The target is translation initiation factor IF-1, with the sequence: MAKKDGAIEVEGRVVEPLPNAMFRIELENGHKVLAHISGKMRQHYIRILPEDRVVVELSPYDLSRGRIVYRYK

The starting nanobody, numbered sequentially like the target, is: QVQLQESGGGLVQPGGSLRLSCIASGRTSSLYIIGWFRQVPGKERTFVSGIWWSSGTTYYVNSVKGRFTISRDRAKNTVYLQMNSLKPEDTAVYYCAAALKGESKTYWGQGTQVTVSS

Predicted structure:
């Protein structure tokens, strides 16, 4: 898992989609975050499905919010 | 749930140092990440530094790397922020924040004022 410029990146599992293009992600140790997909992934039409393994960049404003920046496989 | 109590803020001259402390109480066995955010009046509160509770892996925003050091004492449920080479732009209210395993909520302390001025 790569660390970007002061950003906290963590692996997680997609639990479910939520309204407003959000997703609930469960991190490896059980913490849950609400996340949007990154603009780059949206630009490439990456679909996010339940149980997908993802990397989430935590928000600089809140430990319980983030952005999906990568999907494995 | 968890409660967070910050301390260690104060007034210091540019180039000076301060050490902030954050004591966690309550469901501390479920701690996942603890860290520090700061807020300047009229702006949003933003991340400064964080530490993974179990591994001790640390994170810093670029503007404080090399000057600030986060650490933890698991026996005391305490996180420290050593702030060296302080600059006027470090002036802010510093908040301790924590996330727990199994929850989607961020817990916040009440904040401690840090003022860097000549």
């Amino acid at each position: 898992m790569a660390k970007k410029d002061g950003a906290i990146e963590v692996e997680g599992r997609v639990v479910e989609p939520l309204p407003n293009a959000m997703f609930r992600i469960e991190l490896e140790n059980g913490h849950k975050v609400l996340a949007h997909i990154s603009g780059k992934m949206r630009q490439h039409y990456i679909r996010i499905l339940p149980e997908d393994r993802v990397v989430v960049e935590l928000s600089p404003y809140d430990l319980s919010r983030g952005r999906i920046v990568y999907r494995y496989k | 749930q968890v409660q967070l109590q910050e301390s260690g803020g104060g007034l210091v001259q540019p180039g000076g140092s301060l050490r902030l402390s954050c004591i966690a109480s309550g469901r501390t066995s479920s701690l996942y990440i603890i860290g520090w955010f700061r807020q300047v009046p009229g702006k949003e509160r933003t991340f400064v530094s964080g530490i993974w509770w179990s591994s001790g892996t640390t994170y810093y925003v670029n503007s404080v790397k090399g000057r600030f050091t986060i650490s933890r004492d698991r026996a005391k449920n305490t996180v420290y922020l050593q702030m060296n080479s302080l600059k006027p732009e470090d002036t802010a209210v510093y908040y301790c924040a924590a996330a727990l395993k199994g929850e989607s909520k961020t817990y916040w302390g009440q904040g401690t004022q840090v003022t860097v001025s000549s």

All structures here are computed, and every statement about binding is a prediction drawn from them rather than a measurement.

The first candidate makes the replacements Tyr32Lys and Tyr59Leu in the starting nanobody, which is the initial reference, and is predicted to bind much more weakly. In the reference, Tyr32 of CDR1 rests against the target's Leu27, Asn29 and His31, while Tyr59 of CDR2 lies on target Ile8. The candidate cannot be placed reliably on the target, and the loss of either ring could be responsible.

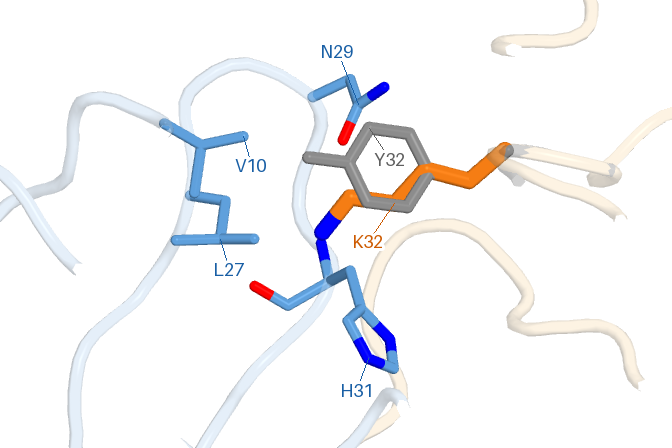
Tyr32Lys is overlaid on the reference pose near target Leu27, Asn29 and His31, with the old side chain gray, the new one orange and target residues blue. Throughout, dashed lines are the polar contacts of just the one model drawn; the discussion ignores those that don't recur across predictions.

Ile33Leu together with Lys105Tyr is expected to hurt binding severely. Ile33 of CDR1 originally contacts target Leu63, whereas Lys105 of CDR3 only grazes target His31 and Ser64. No dependable pose emerges, and this pair alone cannot show which replacement matters.

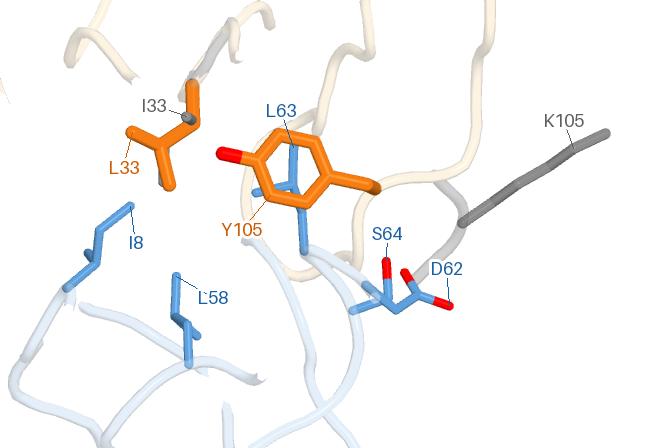
Ile33Leu and Lys105Tyr are overlaid on the reference pose beside target Ile8, Leu63 and Ser64.

With Tyr59Asp and Leu100Ile, the nanobody is predicted to bind more weakly. Asp59 still meets target Ile8, and Ile100 in CDR3 keeps the backbone hydrogen bond to target His31, so no lost contact explains the result. A carboxylate may be a poorer neighbor for isoleucine than an aromatic ring, although the branching of Ile100 could also contribute.

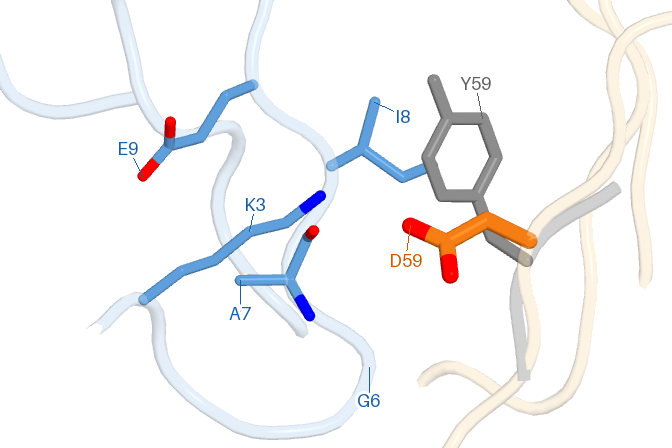
Tyr59Asp is shown with target Gly6, Ala7, Ile8 and Glu9.

Ser104Arg, alone in CDR3, is predicted to make binding much weaker. Ser104 sits against target Lys32 and hydrogen-bonds through its backbone to target Ser64; with arginine, the binding mode becomes uncertain. Repulsion from the target's nearby Arg24 and Lys32 is a plausible cause.

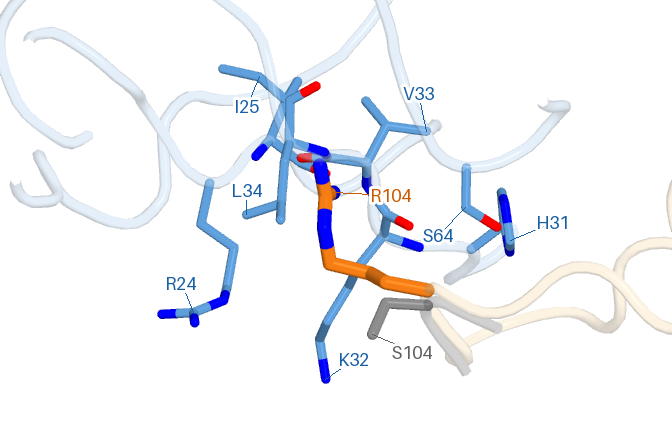
Ser104Arg is superimposed on the reference pose among target Arg24, Lys32, Leu34 and Ser64.

A candidate carrying only Lys105Tyr is predicted to bind much more weakly. The lysine's marginal contact with target His31 and Ser64 does not explain so large an effect, and there is no trustworthy pose to inspect. This replacement could account for the earlier loss with Ile33Leu, whose own effect remains unknown.

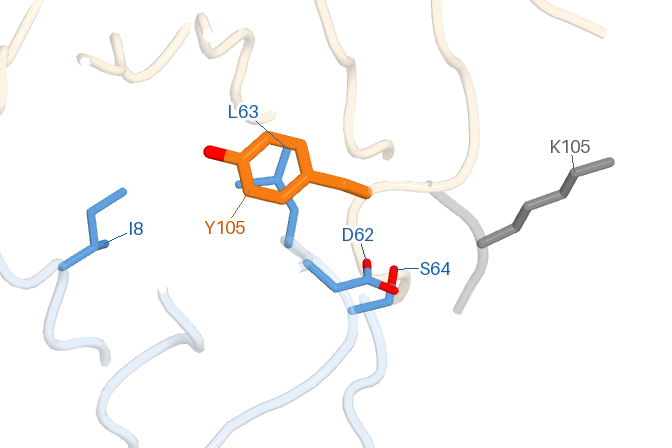
Lys105Tyr is overlaid on the reference pose near target Asp62, Leu63 and Ser64.

Combining Thr58Pro with Ala97Gln is expected to hurt. In the reference, Thr58 of CDR2 has no consistent partner on the target, and Ala97, at the base of CDR3, just brushes target Leu63. The new contacts are uncertain, but proline might distort the nanobody's backbone, or glutamine might crowd a space suited to alanine.

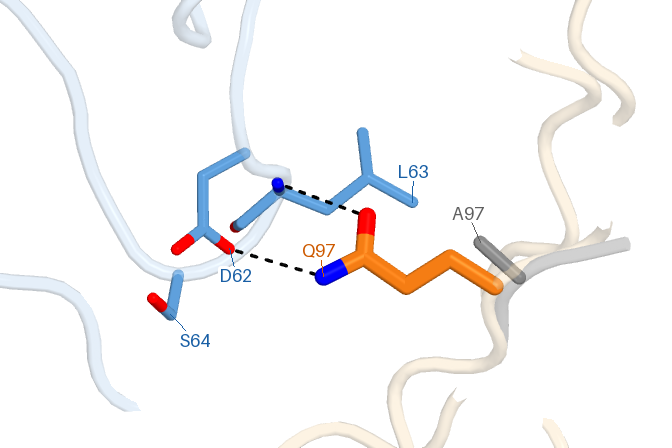
Ala97Gln is shown beside target Asp62, Leu63 and Ser64.

Lys101Leu with Ser104Glu leaves predicted binding about the same. Glu104 adds a salt bridge to target Arg24 while retaining the contacts with target Lys32 and Ser64. However, Leu101 only skims target Asn29, against which the lysine rested. The binder also loses the contact of Ala99 with target His31 and the backbone hydrogen bond between Glu103 and target Lys32, so gains and losses may cancel.

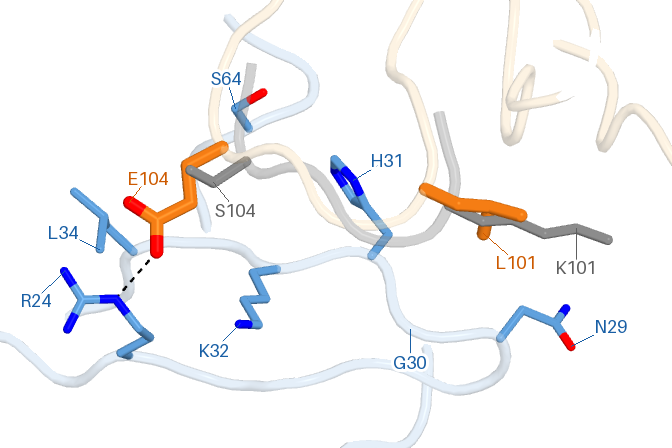
Lys101Leu and Ser104Glu appear with target Arg24, Asn29, His31 and Lys32.

The Ser104Asp candidate is predicted to bind about as tightly as the reference. Aspartate forms a salt bridge with target Arg24 and stays against target Lys32, but the backbone bond to target Ser64 disappears. Elsewhere, binder Tyr32 gains a hydrogen bond to the backbone of target Glu28. The salt bridge may do little more than repay the cost of removing water from its charges.

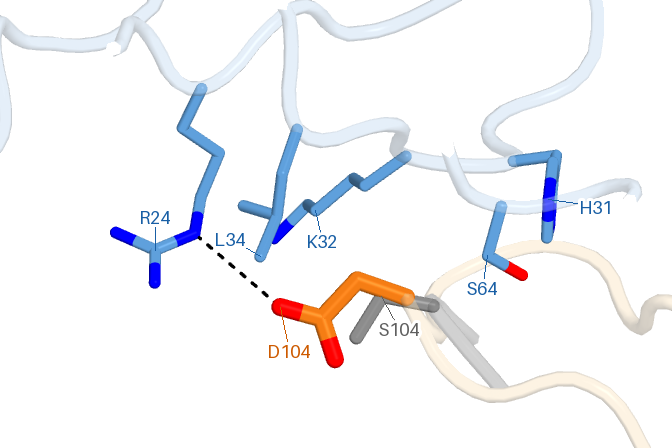
Ser104Asp is shown with target Arg24, Lys32 and Ser64.

Gly102Ser and Ser104Tyr together are expected to make little difference. Tyr104 spreads across target Arg24, Lys32, Val33 and Leu34, but Ser102 lacks the glycine's backbone hydrogen bond to target Gly30. Other binder contacts shift: Tyr32 trades target Leu27 for Gly30, and Trp52 reaches target His31 as Ala99 and Leu100 let go of it. Broader packing may offset a less well seated loop.

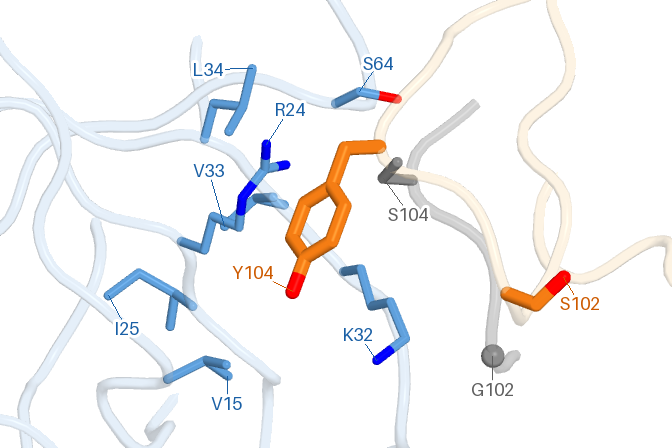
Gly102Ser and Ser104Tyr are drawn with target Arg24, Lys32, Val33 and Leu34.

Pairing Ala99Gly with Ser104His gives a candidate predicted to bind more weakly. Glycine removes the methyl group that Ala99 sets against target His31 and Leu63, and histidine puts a ring where serine met target Lys32. Lost packing or a looser loop could be at fault, but the pose is doubtful and neither replacement is isolated.

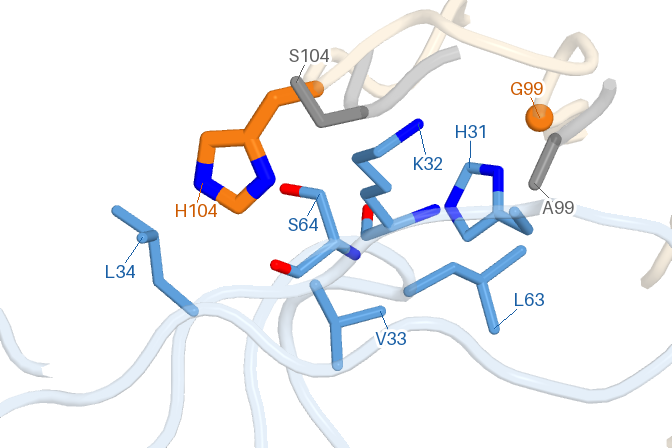
Ala99Gly and Ser104His appear beside target His31, Lys32, Leu63 and Ser64.

Ser104Gly is expected to be neutral. The contact with target Lys32 goes, while the backbone hydrogen bond to target Ser64 survives. This suggests that the serine side chain contributes little.

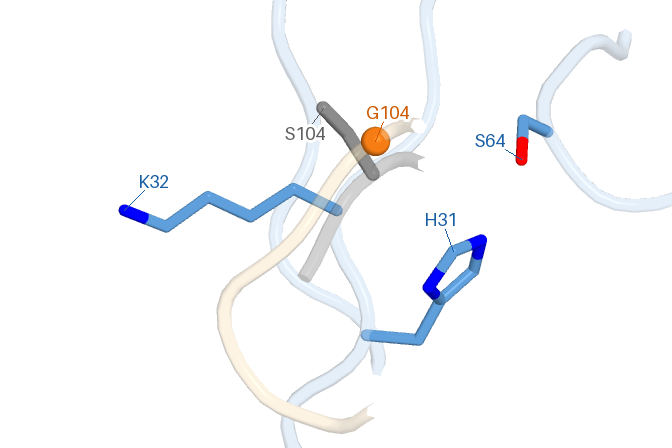
Ser104Gly is shown with target His31, Lys32 and Ser64.

With Lys101Thr and Lys105Ser, predicted binding is essentially unchanged. Thr101 stays against target Asn29 and adds a hydrogen bond to its backbone, while Ser105, like the lysine, scarcely reaches target His31 and Ser64. Neither lysine seems essential, so the penalty for Lys105Tyr more likely comes from introducing the ring than from removing the charge.

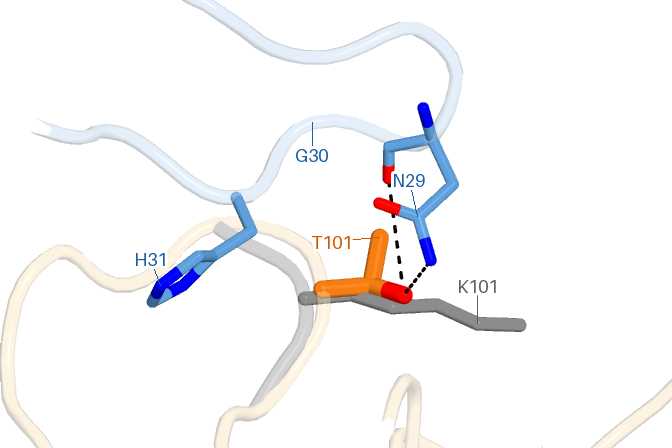
Lys101Thr is drawn beside target Asn29, Gly30 and His31.

A candidate with Ser104Trp and Lys105Tyr is predicted to bind much more weakly. Two large aromatic side chains now occupy the stretch of CDR3 where serine meets target Lys32 and Ser64 in the reference, and their contacts cannot be assigned with confidence. Because Lys105Tyr causes a large predicted loss by itself, the effect of the tryptophan is unclear.

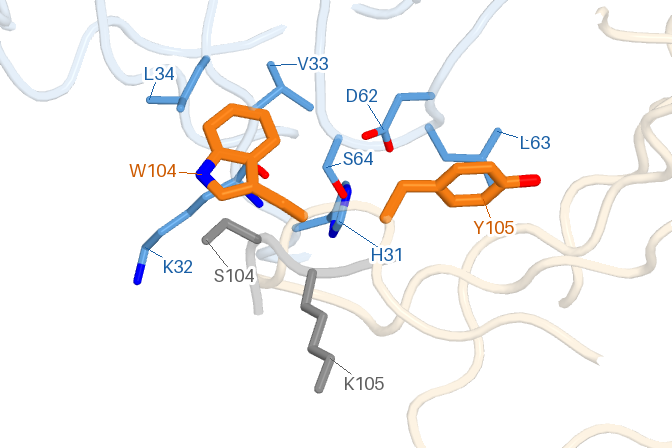
Ser104Trp and Lys105Tyr are overlaid on the reference pose near target His31, Lys32, Leu34 and Ser64.

Leu100Ser is expected neither to help nor to hurt. Both residues hold target His31 through a backbone hydrogen bond, which probably explains why a small polar side chain can stand in for leucine.

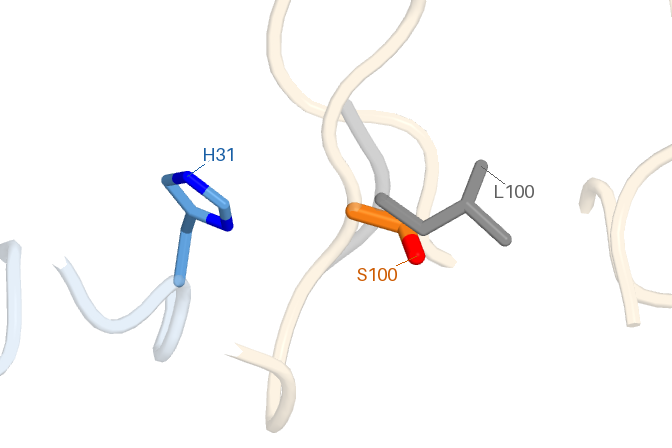
Leu100Ser is shown next to target His31.

The Lys101Arg candidate is predicted to bind about as well as the reference, which is still the starting nanobody. Arginine preserves both the positive charge and the contact with target Asn29, without finding another partner.

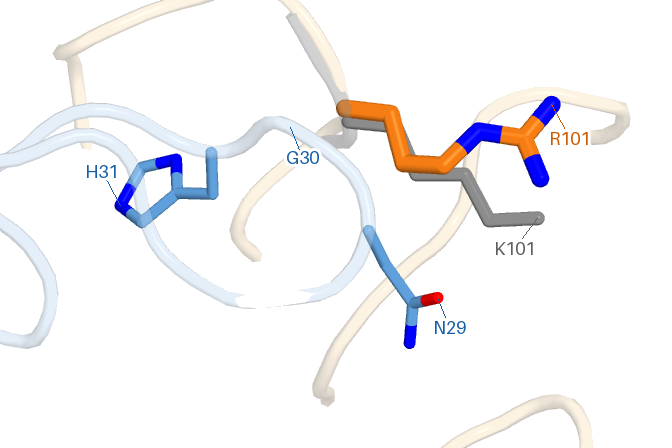
Lys101Arg appears with target Asn29, Gly30 and His31.

Ala99Ile combined with Gly102Leu is expected to hurt greatly. In the reference, Ala99 fits against target His31 and Leu63, and Gly102 pairs its backbone with that of target Gly30. The candidate has no reliable placement. Bulk at either position may keep CDR3 from approaching the target strand closely enough for backbone hydrogen bonds.

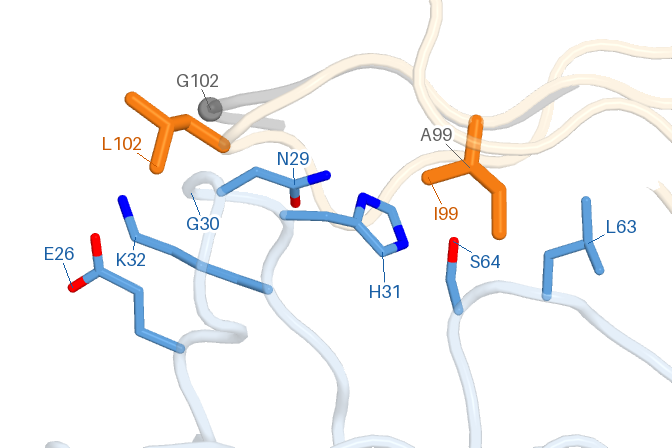
Ala99Ile and Gly102Leu are overlaid on the reference pose beside target Gly30, His31, Lys32 and Leu63.

Tyr32Arg alone is predicted to weaken binding sharply. It removes the ring that covers target Leu27, Asn29 and His31, and no convincing pose results. Together with the candidate containing Tyr32Lys, this suggests that the patch suits a flat aromatic surface better than a flexible, positively charged chain.

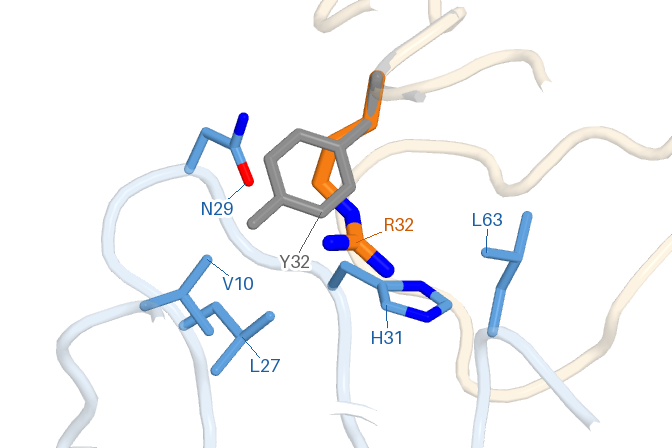
Tyr32Arg is superimposed on the reference pose near target Leu27, Asn29 and His31.

With Trp52Met in CDR2, the nanobody is predicted to bind much more tightly, and this candidate becomes the reference. Trp52 rests on target Val10, whereas Met52 makes only glancing contact with target Ile8 and Val10, so the contacts do not explain the gain. Possibly the rigid indole hinders the seating of neighboring residues, and the slimmer, flexible methionine relieves this while remaining nonpolar.

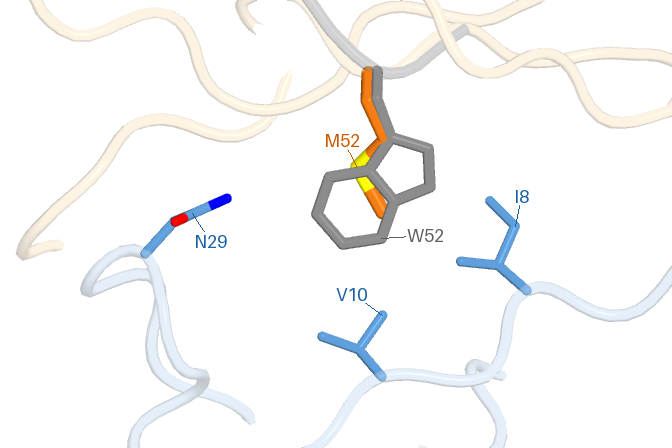
Trp52Met is shown with target Ile8, Val10 and Asn29.

Adding Leu100Tyr and Ser104Met to the Met52 reference is expected to help, and both are carried forward. Tyr100 keeps the backbone hydrogen bond to target His31. Met104 extends the serine's contact with target Lys32 to Val33 and Leu34, and the backbone bond to target Ser64 passes from binder residue 104 to Lys105. Added nonpolar packing is a reasonable explanation, although neither replacement is tested alone.

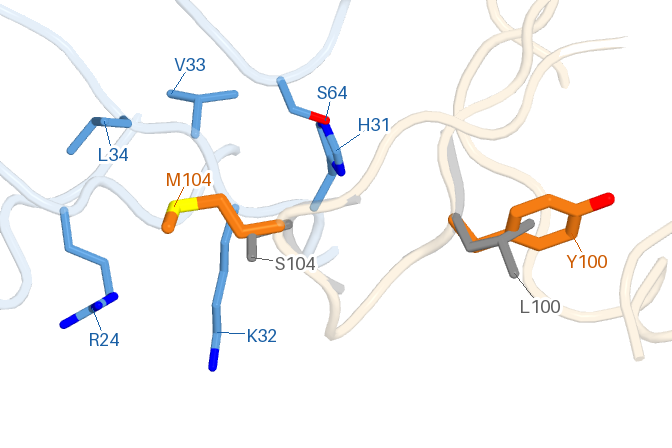
Leu100Tyr and Ser104Met are drawn with target His31, Lys32, Val33, Leu34 and Ser64.

The best design overall carries Trp52Met, Leu100Tyr and Ser104Met, has a confidently modeled interface, and is predicted to bind much more tightly than the starting nanobody. Its sequence is: QVQLQESGGGLVQPGGSLRLSCIASGRTSSLYIIGWFRQVPGKERTFVSGIMWSSGTTYYVNSVKGRFTISRDRAKNTVYLQMNSLKPEDTAVYYCAAAYKGEMKTYWGQGTQVTVSS

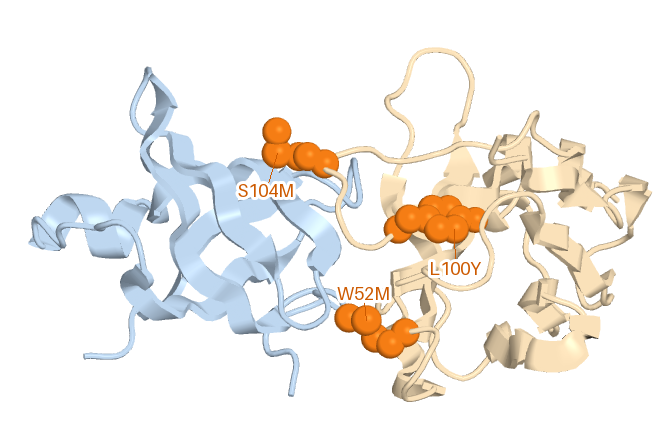
The final complex shows the target in pale blue and the binder in pale orange, with the side chains that differ from the start as orange spheres.

The predictions favor a binder that holds two parts of IF-1. Along the target strand from Gly30 to Leu34, binder residues 100, 102 and 103 supply backbone hydrogen bonds. Around the target loop from Pro60 to Ser64, the binder packs with Ile33, Ala99 and the framework residues Phe37, Glu44, Thr46 and Phe47, while Thr106 hydrogen-bonds to target Asp62 and Ser64. The roles of those framework residues and Thr106 rest on the model alone, since none is varied.

Among the binder's side chains, the predictions favor tyrosine at 32 and methionine over tryptophan at 52, the clearest single gain. Paired replacements suggest, less firmly, keeping Tyr59 on target Ile8, keeping 99 as alanine and 102 small, and combining Tyr100 with a flexible nonpolar residue at 104. Positions 100 and 101 accept varied side chains, and a salt bridge to target Arg24 brings no evident benefit. The replacements to avoid are arginine at 32 or 104, tyrosine at 105, and bulky residues at 99 and 102 together.